Nanobody changes at the interface with a YlbF family regulator

The starting design is a 118-residue nanobody that sits against a mostly helical surface of a YlbF family regulator from a Gemmatimonadota bacterium. The target sequence may be a single domain of that protein. All structures and binding effects here are computed, and however plausible they look, none has been measured.

Target sequence: MSALLNMAKDLGGALARTDEYQALRRAIRAADEDEDLTRLRQEMDGLEGRVSEALRAGQEPEEALAEQYNDTFGRLQTNASYQRLVAAQSNFDKVLMRVNETITRGLEEGGESRIILPS

Starting binder: QVQLVESGGGLVQPGGSLRLSCAASGFTFGRYPMNWYRQVPGQGLEWVTSIDFNGGTNYADSVKGRFTVSRDNPKSTVSLQMNSLKPEDTGVYYCMAQLSSRPDNNHWGQGTQVTVSS

Predicted structure:
Amino acid sequence: MSALLNMAKDLGGALARTDEYQALRRAIRAADEDEDLTRLRQEMDGLEGRVSEALRAGQEPEEALAEQYNDTFGRLQTNASYQRLVAAQSNFDKVLMRVNETITRGLEEGGESRIILPS
Amino acid sequence: QVQLVESGGGLVQPGGSLRLSCAASGFTFGRYPMNWYRQVPGQGLEWVTSIDFNGGTNYADSVKGRFTVSRDNPKSTVSLQMNSLKPEDTGVYYCMAQLSSRPDNNHWGQGTQVTVSS
Repeated sequence: MSALLNMAKDLGGALARTDEYQALRRAIRAADEDEDLTRLRQEMDGLEGRVSEALRAGQEPEEALAEQYNDTFGRLQTNASYQRLVAAQSNFDKVLMRVNETITRGLEEGGESRIILPS
Repeated sequence: QVQLVESGGGLVQPGGSLRLSCAASGFTFGRYPMNWYRQVPGQGLEWVTSIDFNGGTNYADSVKGRFTVSRDNPKSTVSLQMNSLKPEDTGVYYCMAQLSSRPDNNHWGQGTQVTVSS
């Protein structure tokens, strides 16, 4: 158990050193420093909550709410810090996917080399 | 599981047209905005257009007046009509479902290649 957990921590360290992770960290910092983006994300969170509340009550959102949602969503999508954050997150997600695929191969190979026929 | 599959890409002459389609499954399609992004050579990932759950649309300045996004909620599809295509529109076009404003809750298709060349 300890050896496995140490390997997992070492993997986390290696992931943190990738160019993709470093770019994601820079994009997060830039997004945090962008006051317009922070306001837009807060507005979107509120609007998403109100839309979700209406739908859970079995109602369609009122036209004014839907219009606000679309307008704020458009402004979010055109914000440069947000666009960079979306791209950086996507690139790092691809790294994680490759790591997960490699772990799966390791499981398959380990299982094959240790197959014991039951009686 | 969320799955998005793009189609309709290809090679086209400048000034031509293409219609992209994205088939969605694994989530309640009609409740969420849908997006088109493109990976343009030398420029990275670029937002192109969005359509929200009630049909409202937004476009990047570079494509306004030339591109039209639409959705067919009963068929769980989103489409992108691209007219007056230019060489700078060349890239891989991705459909993306945004299930919240958080970038880590976005789901991407595999992409379809659009090449605008003589």

Numbering runs sequentially along each chain, without an antibody scheme. In CDR1, binder R31 lies against target L55, and P33 against F73. CDR2 sets F53 among target V51, P61, A66 and Y69, with D52 and N58 at N70. In CDR3, Q98 hydrogen-bonds to target Q77 and Y82, S101 reaches the acidic D45 and E48, and P103 rests on Y82, L85, V86 and Q89. The framework also takes part, with Y37, L45, W47 and W108 covering target Q77, T78, V86 and A87. Each mutant changes the binder and is compared with the running best, initially this design.

1. Consider G56A. Relative to the running best, predicted affinity is raised. In CDR2, glycine only grazes target N70, whereas alanine rests against it. The added methyl group probably fills a little space at the edge of the interface, although binder D52, N54 and Q98 each give up some packing. G56A is carried forward.

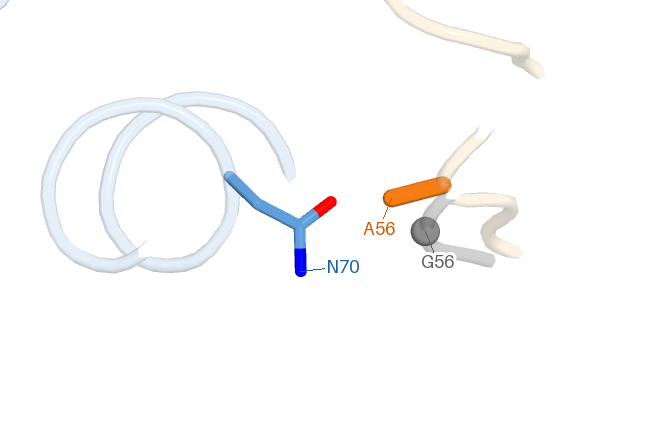
G56A beside target N70, with the old side chain in gray, the new one in orange and target residues in blue. Each close-up shows one of several predicted models, with close polar atoms joined by dashes; the text goes by what most predictions agree on, which may be fewer bonds.

2. The model estimates that S100N diminishes binding. This CDR3 serine has only slight contact with target E48, and the asparagine mutant cannot be placed on the target with confidence. The contacts therefore offer no explanation, and serine stays.

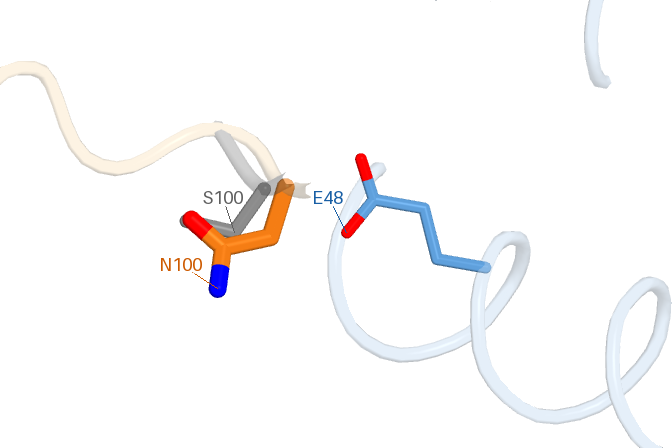
S100N near target E48.

3. For binding to the target, F53Y/S101N/D104E is predicted to be highly beneficial. In CDR2, Y53 keeps the phenylalanine's contacts with target V51, P61 and Y69 and adds L55. In CDR3, N101 retains the serine's hydrogen bond to target D45 and its backbone bonds to E48 and Y82, adds side-chain bonds to R41 and E48, and lies against M44. An amide both donates and accepts hydrogen bonds, which may suit this patch of mixed charge. The longer E104 settles against target Q89, which aspartate only brushes. Elsewhere, binder N35 and N54 gain bonds to target Q77 and N70. No single change can take the credit, and all three are carried forward.

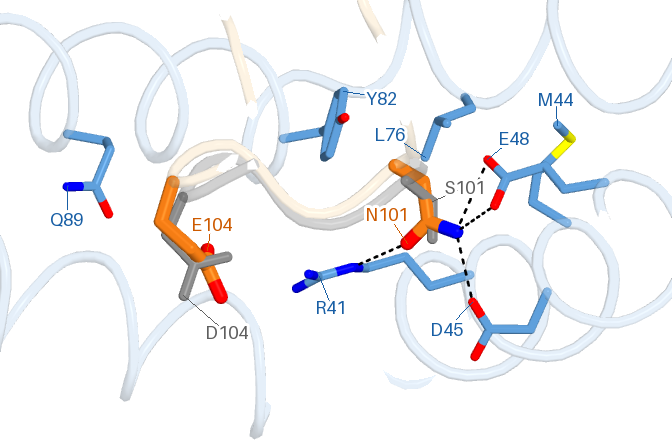
S101N and D104E with target R41, M44, D45, E48, Y82 and Q89.

4. When E104R is applied, binding should persist about unchanged. Arginine makes only marginal contact with target Q89, where glutamate rests against it. Since even a charge reversal has so little effect, this CDR3 position is probably peripheral. The running best keeps E104.

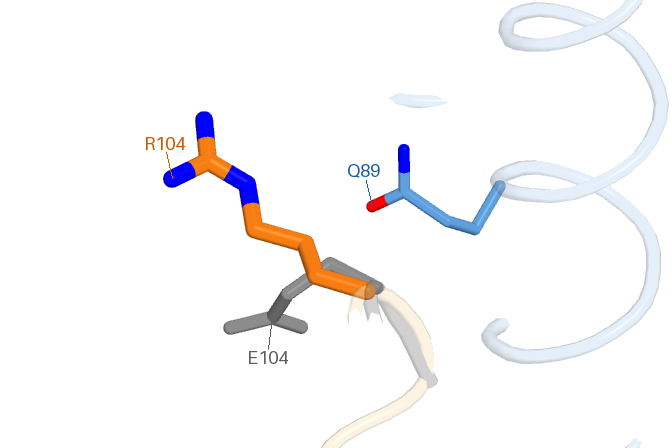
E104R next to target Q89.

5. D52Y/R102V seems to diminish predicted affinity sharply. In CDR2, D52 hydrogen-bonds to target N70 and touches F73, while tyrosine spreads over Y69, N70 and F73 and bonds to the N70 backbone. In CDR3, residue 102 stays at the fringe, near target R41. Farther off, binder R31 loses target L55, N35 its bond to Q77, and W47 its contact with Q83. The large ring may unseat the binder, though the valine could share the blame. Neither change is kept.

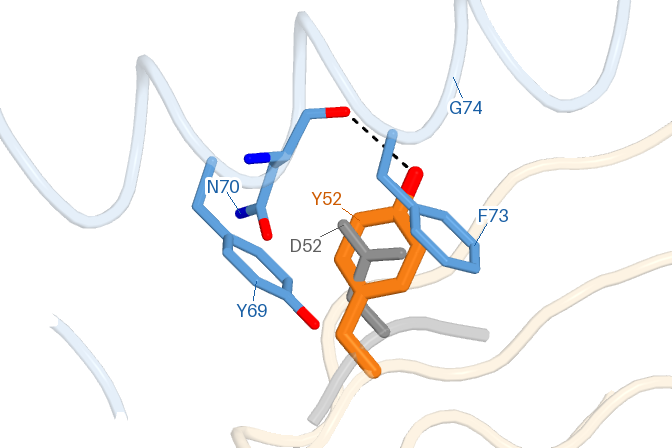
D52Y among target Y69, N70, F73 and G74.

6. Consider N106G. Against the running best, computed affinity is greatly lowered. This CDR3 asparagine scarcely reaches target V86, yet the glycine mutant has no reliable modelled position on the target. So slight a contact does not explain the loss. Glycine may loosen the loop, but that is conjecture. N106 stays.

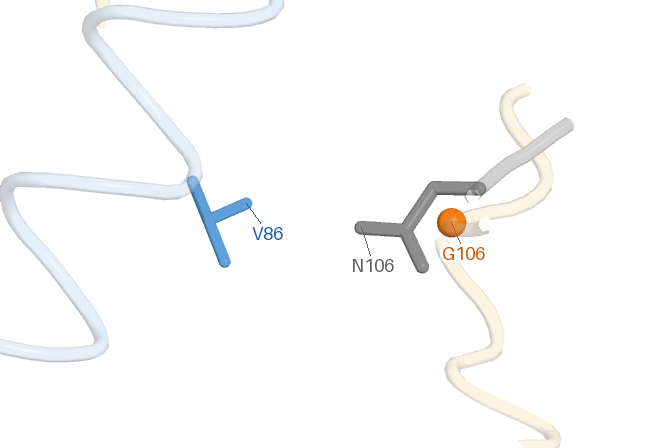
N106G near target V86.

7. The model estimates that R31E/D52T boosts binding. In CDR1, R31 lies against target L55 and R56, putting like charges side by side. Glutamate keeps both contacts and forms a salt bridge with R56, and neighboring binder Y32 gains a hydrogen bond to the same arginine. In CDR2, the compact T52 preserves the bond to target N70 and the contact with F73 while adding Y69. Either change could account for the gain, and both join the running best.

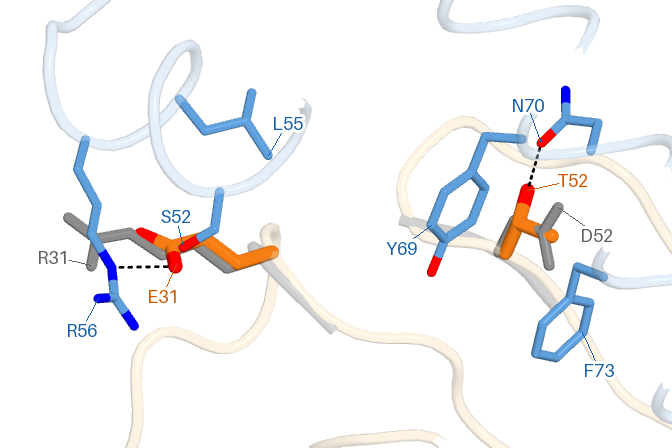
R31E and D52T with target L55, R56, Y69, N70 and F73.

8. For predicted binding, N35L is roughly neutral. At the end of CDR1, leucine trades the asparagine's hydrogen bond to target Q77 for packing against F73 and Q77. Binder S50 also loses its bond to Q77, and Q98 loses its hold on F73 and Y82. The new nonpolar contact may just offset these losses. N35 is retained.

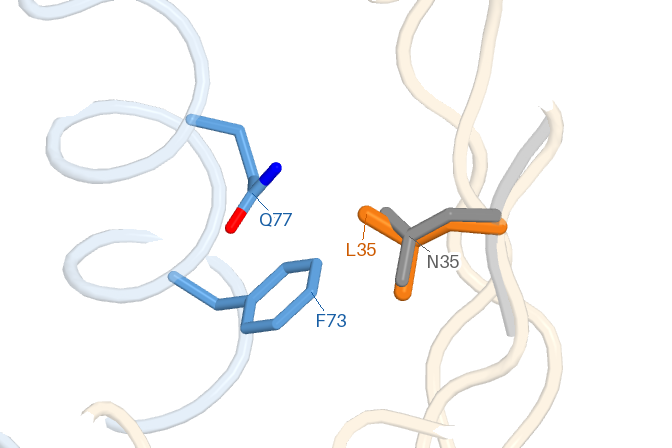
N35L beside target F73 and Q77.

9. When N101D/P103W is applied, binding is expected to weaken. Aspartate gives up the asparagine's hydrogen bonds and brings a negative charge close to target D45 and E48, which probably repel it. Farther along CDR3, tryptophan keeps the proline's contacts with target L85 and Q89 but loses Y82 and V86, and binder Q98 comes away from F73. Both changes could contribute, and neither is kept.

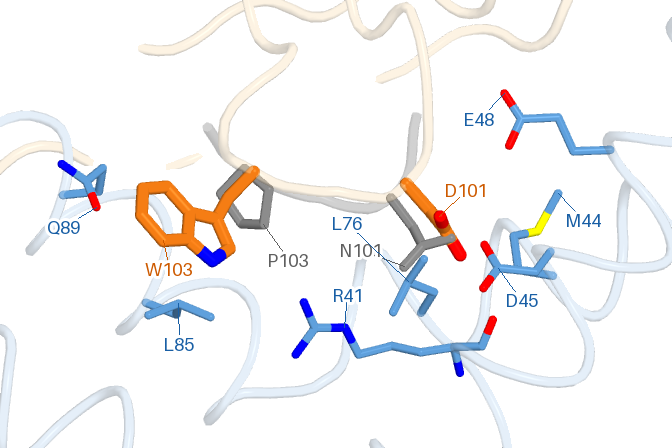
N101D and P103W with target R41, M44, D45, E48, L85 and Q89.

10. N101S/P103V/E104D seems to leave predicted affinity intact. Serine loses the bonds to target R41 and D45 but keeps those to E48 and Y82, along with the M44 contact. Valine covers target Y82, L85 and V86 much as proline does, missing only Q89, and D104 makes no consistent contact. A small neutral donor at 101 and a compact nonpolar residue at 103 appear sufficient, at least together. The running best is unchanged.

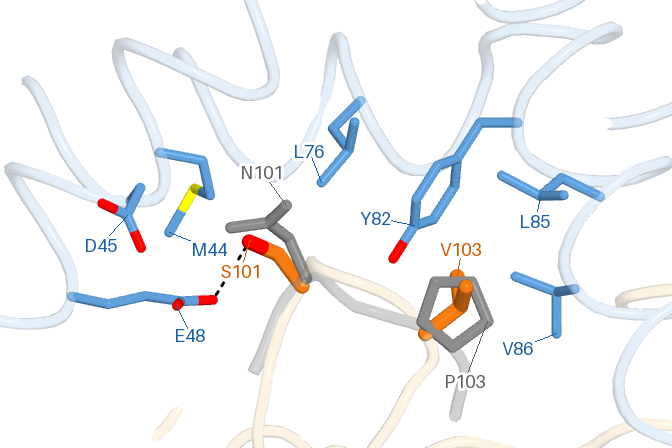
N101S and P103V with target M44, D45, E48, Y82, L85 and V86.

11. Consider Y32P/Q98D/N106V. Relative to the running best, modelled affinity is lowered. Proline removes the CDR1 tyrosine's hydrogen bond to target R56. The shorter D98 still bonds to target Y82 but no longer reaches F73 or Q77, and V106 loses a faint contact with V86. Binder N35 and S50 also let go of Q77, and N101 of R41, while Y37 picks up a bond to Q77. Disruption around Q77 is a plausible cause, but it is not isolated here. All three changes are dropped.

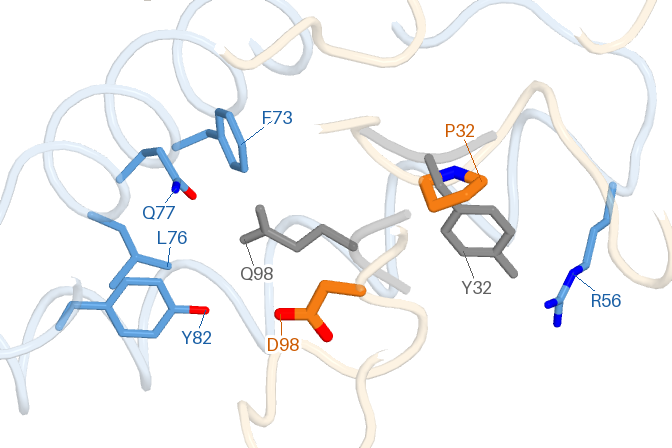
Y32P and Q98D with target R56, F73, Q77 and Y82.

12. The model estimates that P33F diminishes binding. This CDR1 proline touches target F73, and phenylalanine extends to M44 and Y69 as well. Binder N101 gains a backbone bond to target R41, but Y32 loses R56, T52 loses Y69, and Q98 loses F73. The ring probably makes its contacts by crowding out its neighbors. P33 stays.

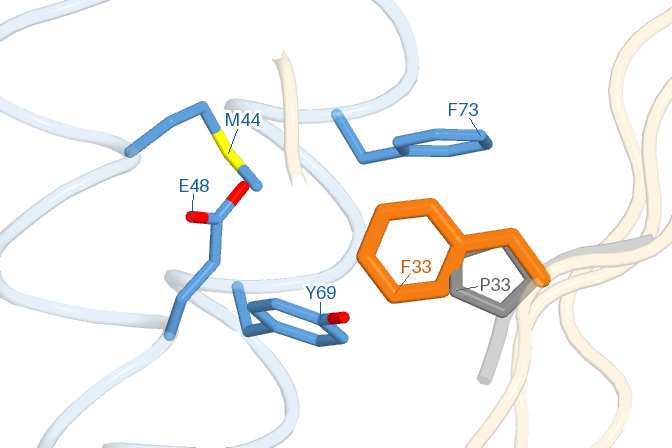
P33F among target M44, E48, Y69 and F73.

13. For binding to the target, Y32L/S100D/R102Y is computed to be about neutral. Leucine gives up the hydrogen bond to target R56, and D100, like serine, only skims E48 and Y82. Y102 moves in from the arginine's marginal position to lie against target R41 and D45, bonding to the latter. Binder N101 gains a backbone bond to R41 and loses packing with E48. The gains in CDR3 may balance the loss in CDR1. None of these changes is carried forward.

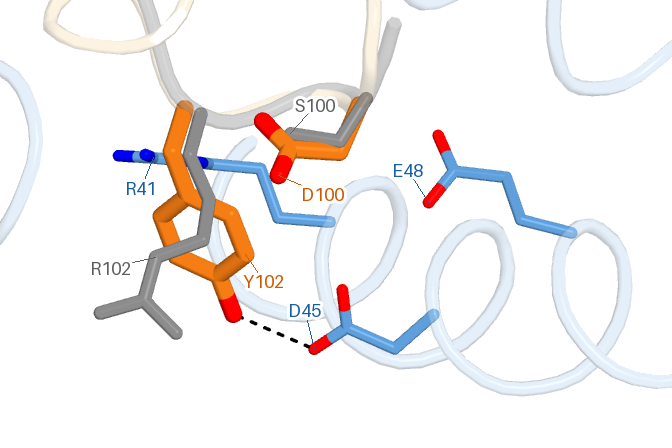
S100D and R102Y near target R41, D45 and E48.

14. When T52R/P103I is applied, predicted binding weakens. Arginine keeps the threonine's partners, target Y69, N70 and F73, and adds a bond to the N70 backbone, but binder N54 and A56 both lose N70. Isoleucine holds target L85, V86 and Q89 while losing Y82, and binder N101 loses its bond to R41. As with tyrosine, a large residue at 52 may displace other contacts, though the isoleucine could also be responsible. T52 and P103 remain.

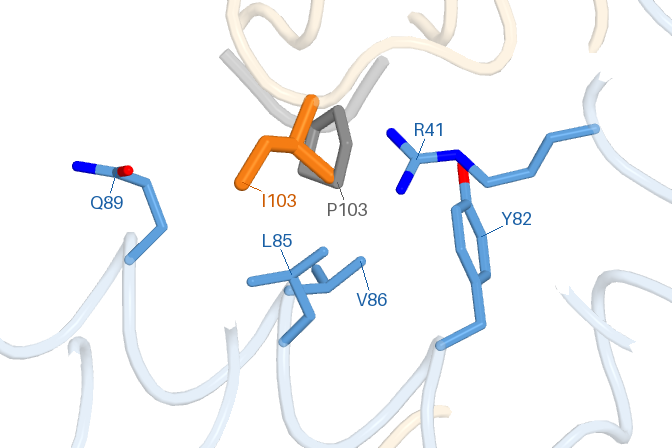
P103I with target R41, Y82, L85, V86 and Q89.

15. N54D seems to leave computed affinity about where it is. Both CDR2 side chains hydrogen-bond to target N70, whose amide can donate to either, so the added charge apparently matters little here. The running best keeps N54.

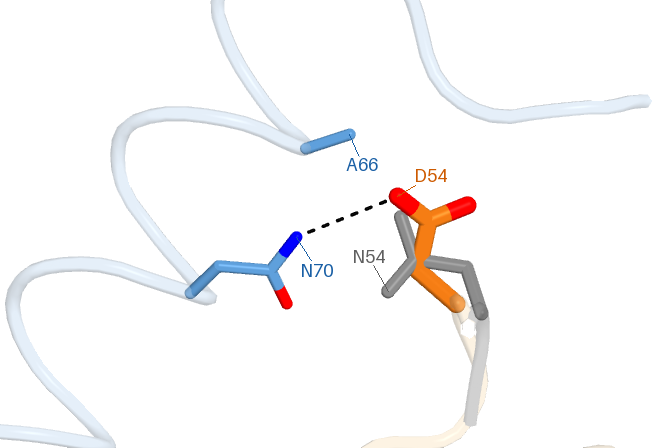
N54D near target A66 and N70.

16. Consider Y53R/S100D/N101S. Compared with the running best, predicted affinity is neither clearly raised nor lowered. R53 keeps target L55, leaves V51, P61 and Y69, and forms a salt bridge with E60. D100 stays marginal, while S101 bonds to target D45 and, through its backbone, to E48 and Y82. Binder T52 gains packing with N70, but E31 and Y32 lose their bonds to R56. The new salt bridge may make up for some of what is lost. The mutant is not adopted.

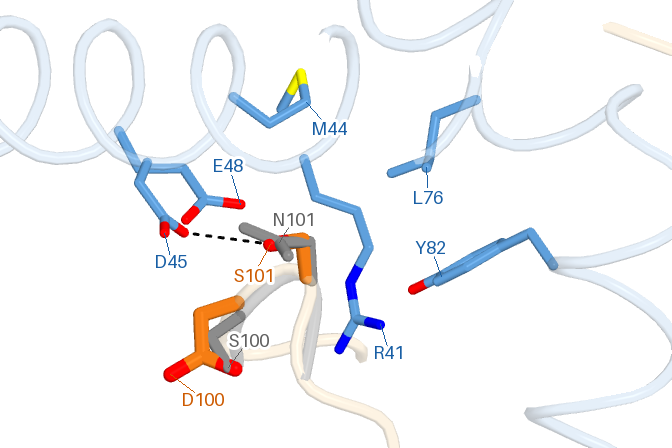
S100D and N101S with target R41, M44, D45, E48 and Y82.

17. The model estimates that Q98L diminishes binding. Leucine still touches target F73 but cannot make the glutamine's hydrogen bonds to Q77 and Y82. Binder N101 also loses its bond to R41, its contact with M44 and its backbone bond to E48. This suggests that Q98 both binds the target and helps position the rest of CDR3, which would fit the aspartate mutant too. Q98 stays.

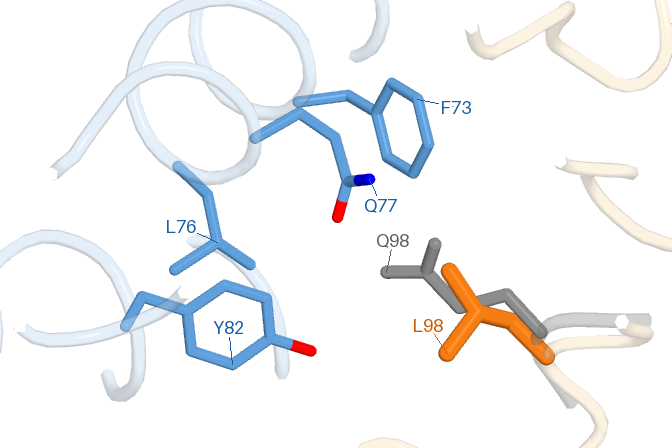
Q98L among target F73, L76, Q77 and Y82.

18. For binding to the target, N58Y is predicted to be essentially neutral. In the running best, this CDR2 asparagine only brushes target F73 and G74. Tyrosine lies against both and bonds to the N70 backbone, and binder T52 gains packing with N70. These contacts do not explain why there is no gain. N58 is retained.

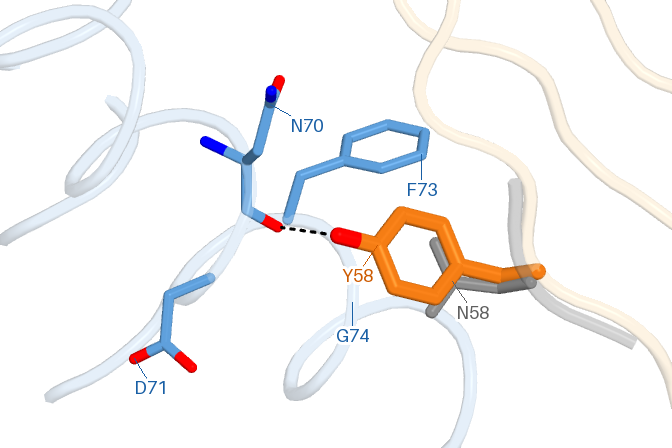
N58Y with target N70, D71, F73 and G74.

The best design overall is mutant 7, which carries R31E/D52T/F53Y/G56A/S101N/D104E. It is predicted to bind far better than the starting design, and its interface is modelled with confidence.

Final binder: QVQLVESGGGLVQPGGSLRLSCAASGFTFGEYPMNWYRQVPGQGLEWVTSITYNGATNYADSVKGRFTVSRDNPKSTVSLQMNSLKPEDTGVYYCMAQLSNRPENNHWGQGTQVTVSS

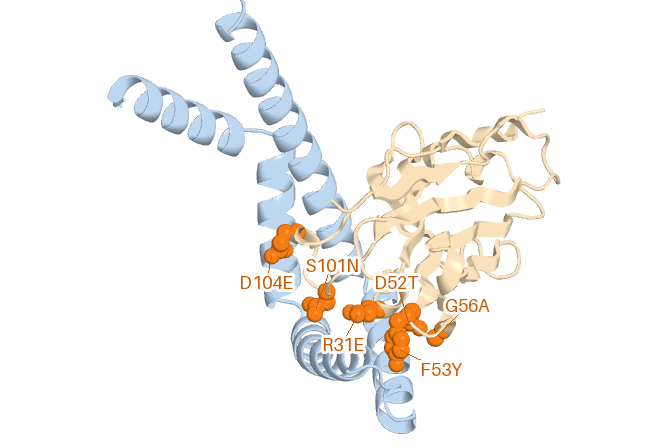
The whole final complex, with the target in pale blue, the binder in pale orange and side chains that differ from the start as orange spheres.

At the center of the site, around target Y69, N70, F73, Q77 and Y82, the predictions favor compact side chains and well-placed hydrogen bonds. Binder P33, T52 and A56 fit closely, N35 and S50 bond to Q77, and either asparagine or aspartate at 54 bonds to N70. Glutamine at 98 is preferred, probably because it spans F73, Q77 and Y82.

On one flank, the favored design pairs an acidic residue at binder 31 with target R56 and sets Y53 against V51, L55, P61 and Y69, although a mutant with arginine at 53 does about as well. Toward target D45 and E48, the predictions favor a neutral hydrogen-bonding residue at 101, either asparagine or serine. Target Y82, L85 and V86 suit proline or valine at 103, while framework Y37, L45, W47 and W108 cover the adjoining surface. Position 104 accepts either charge.

The predictions disfavor phenylalanine at 33, leucine at 98, asparagine at 100 and glycine at 106, the last two despite those positions having almost no target contact. Large residues at 52 or 103 and aspartate at 98 or 101 also look best avoided, though they appear only alongside other changes. On this surface, a larger side chain that gains contacts often costs its neighbors theirs.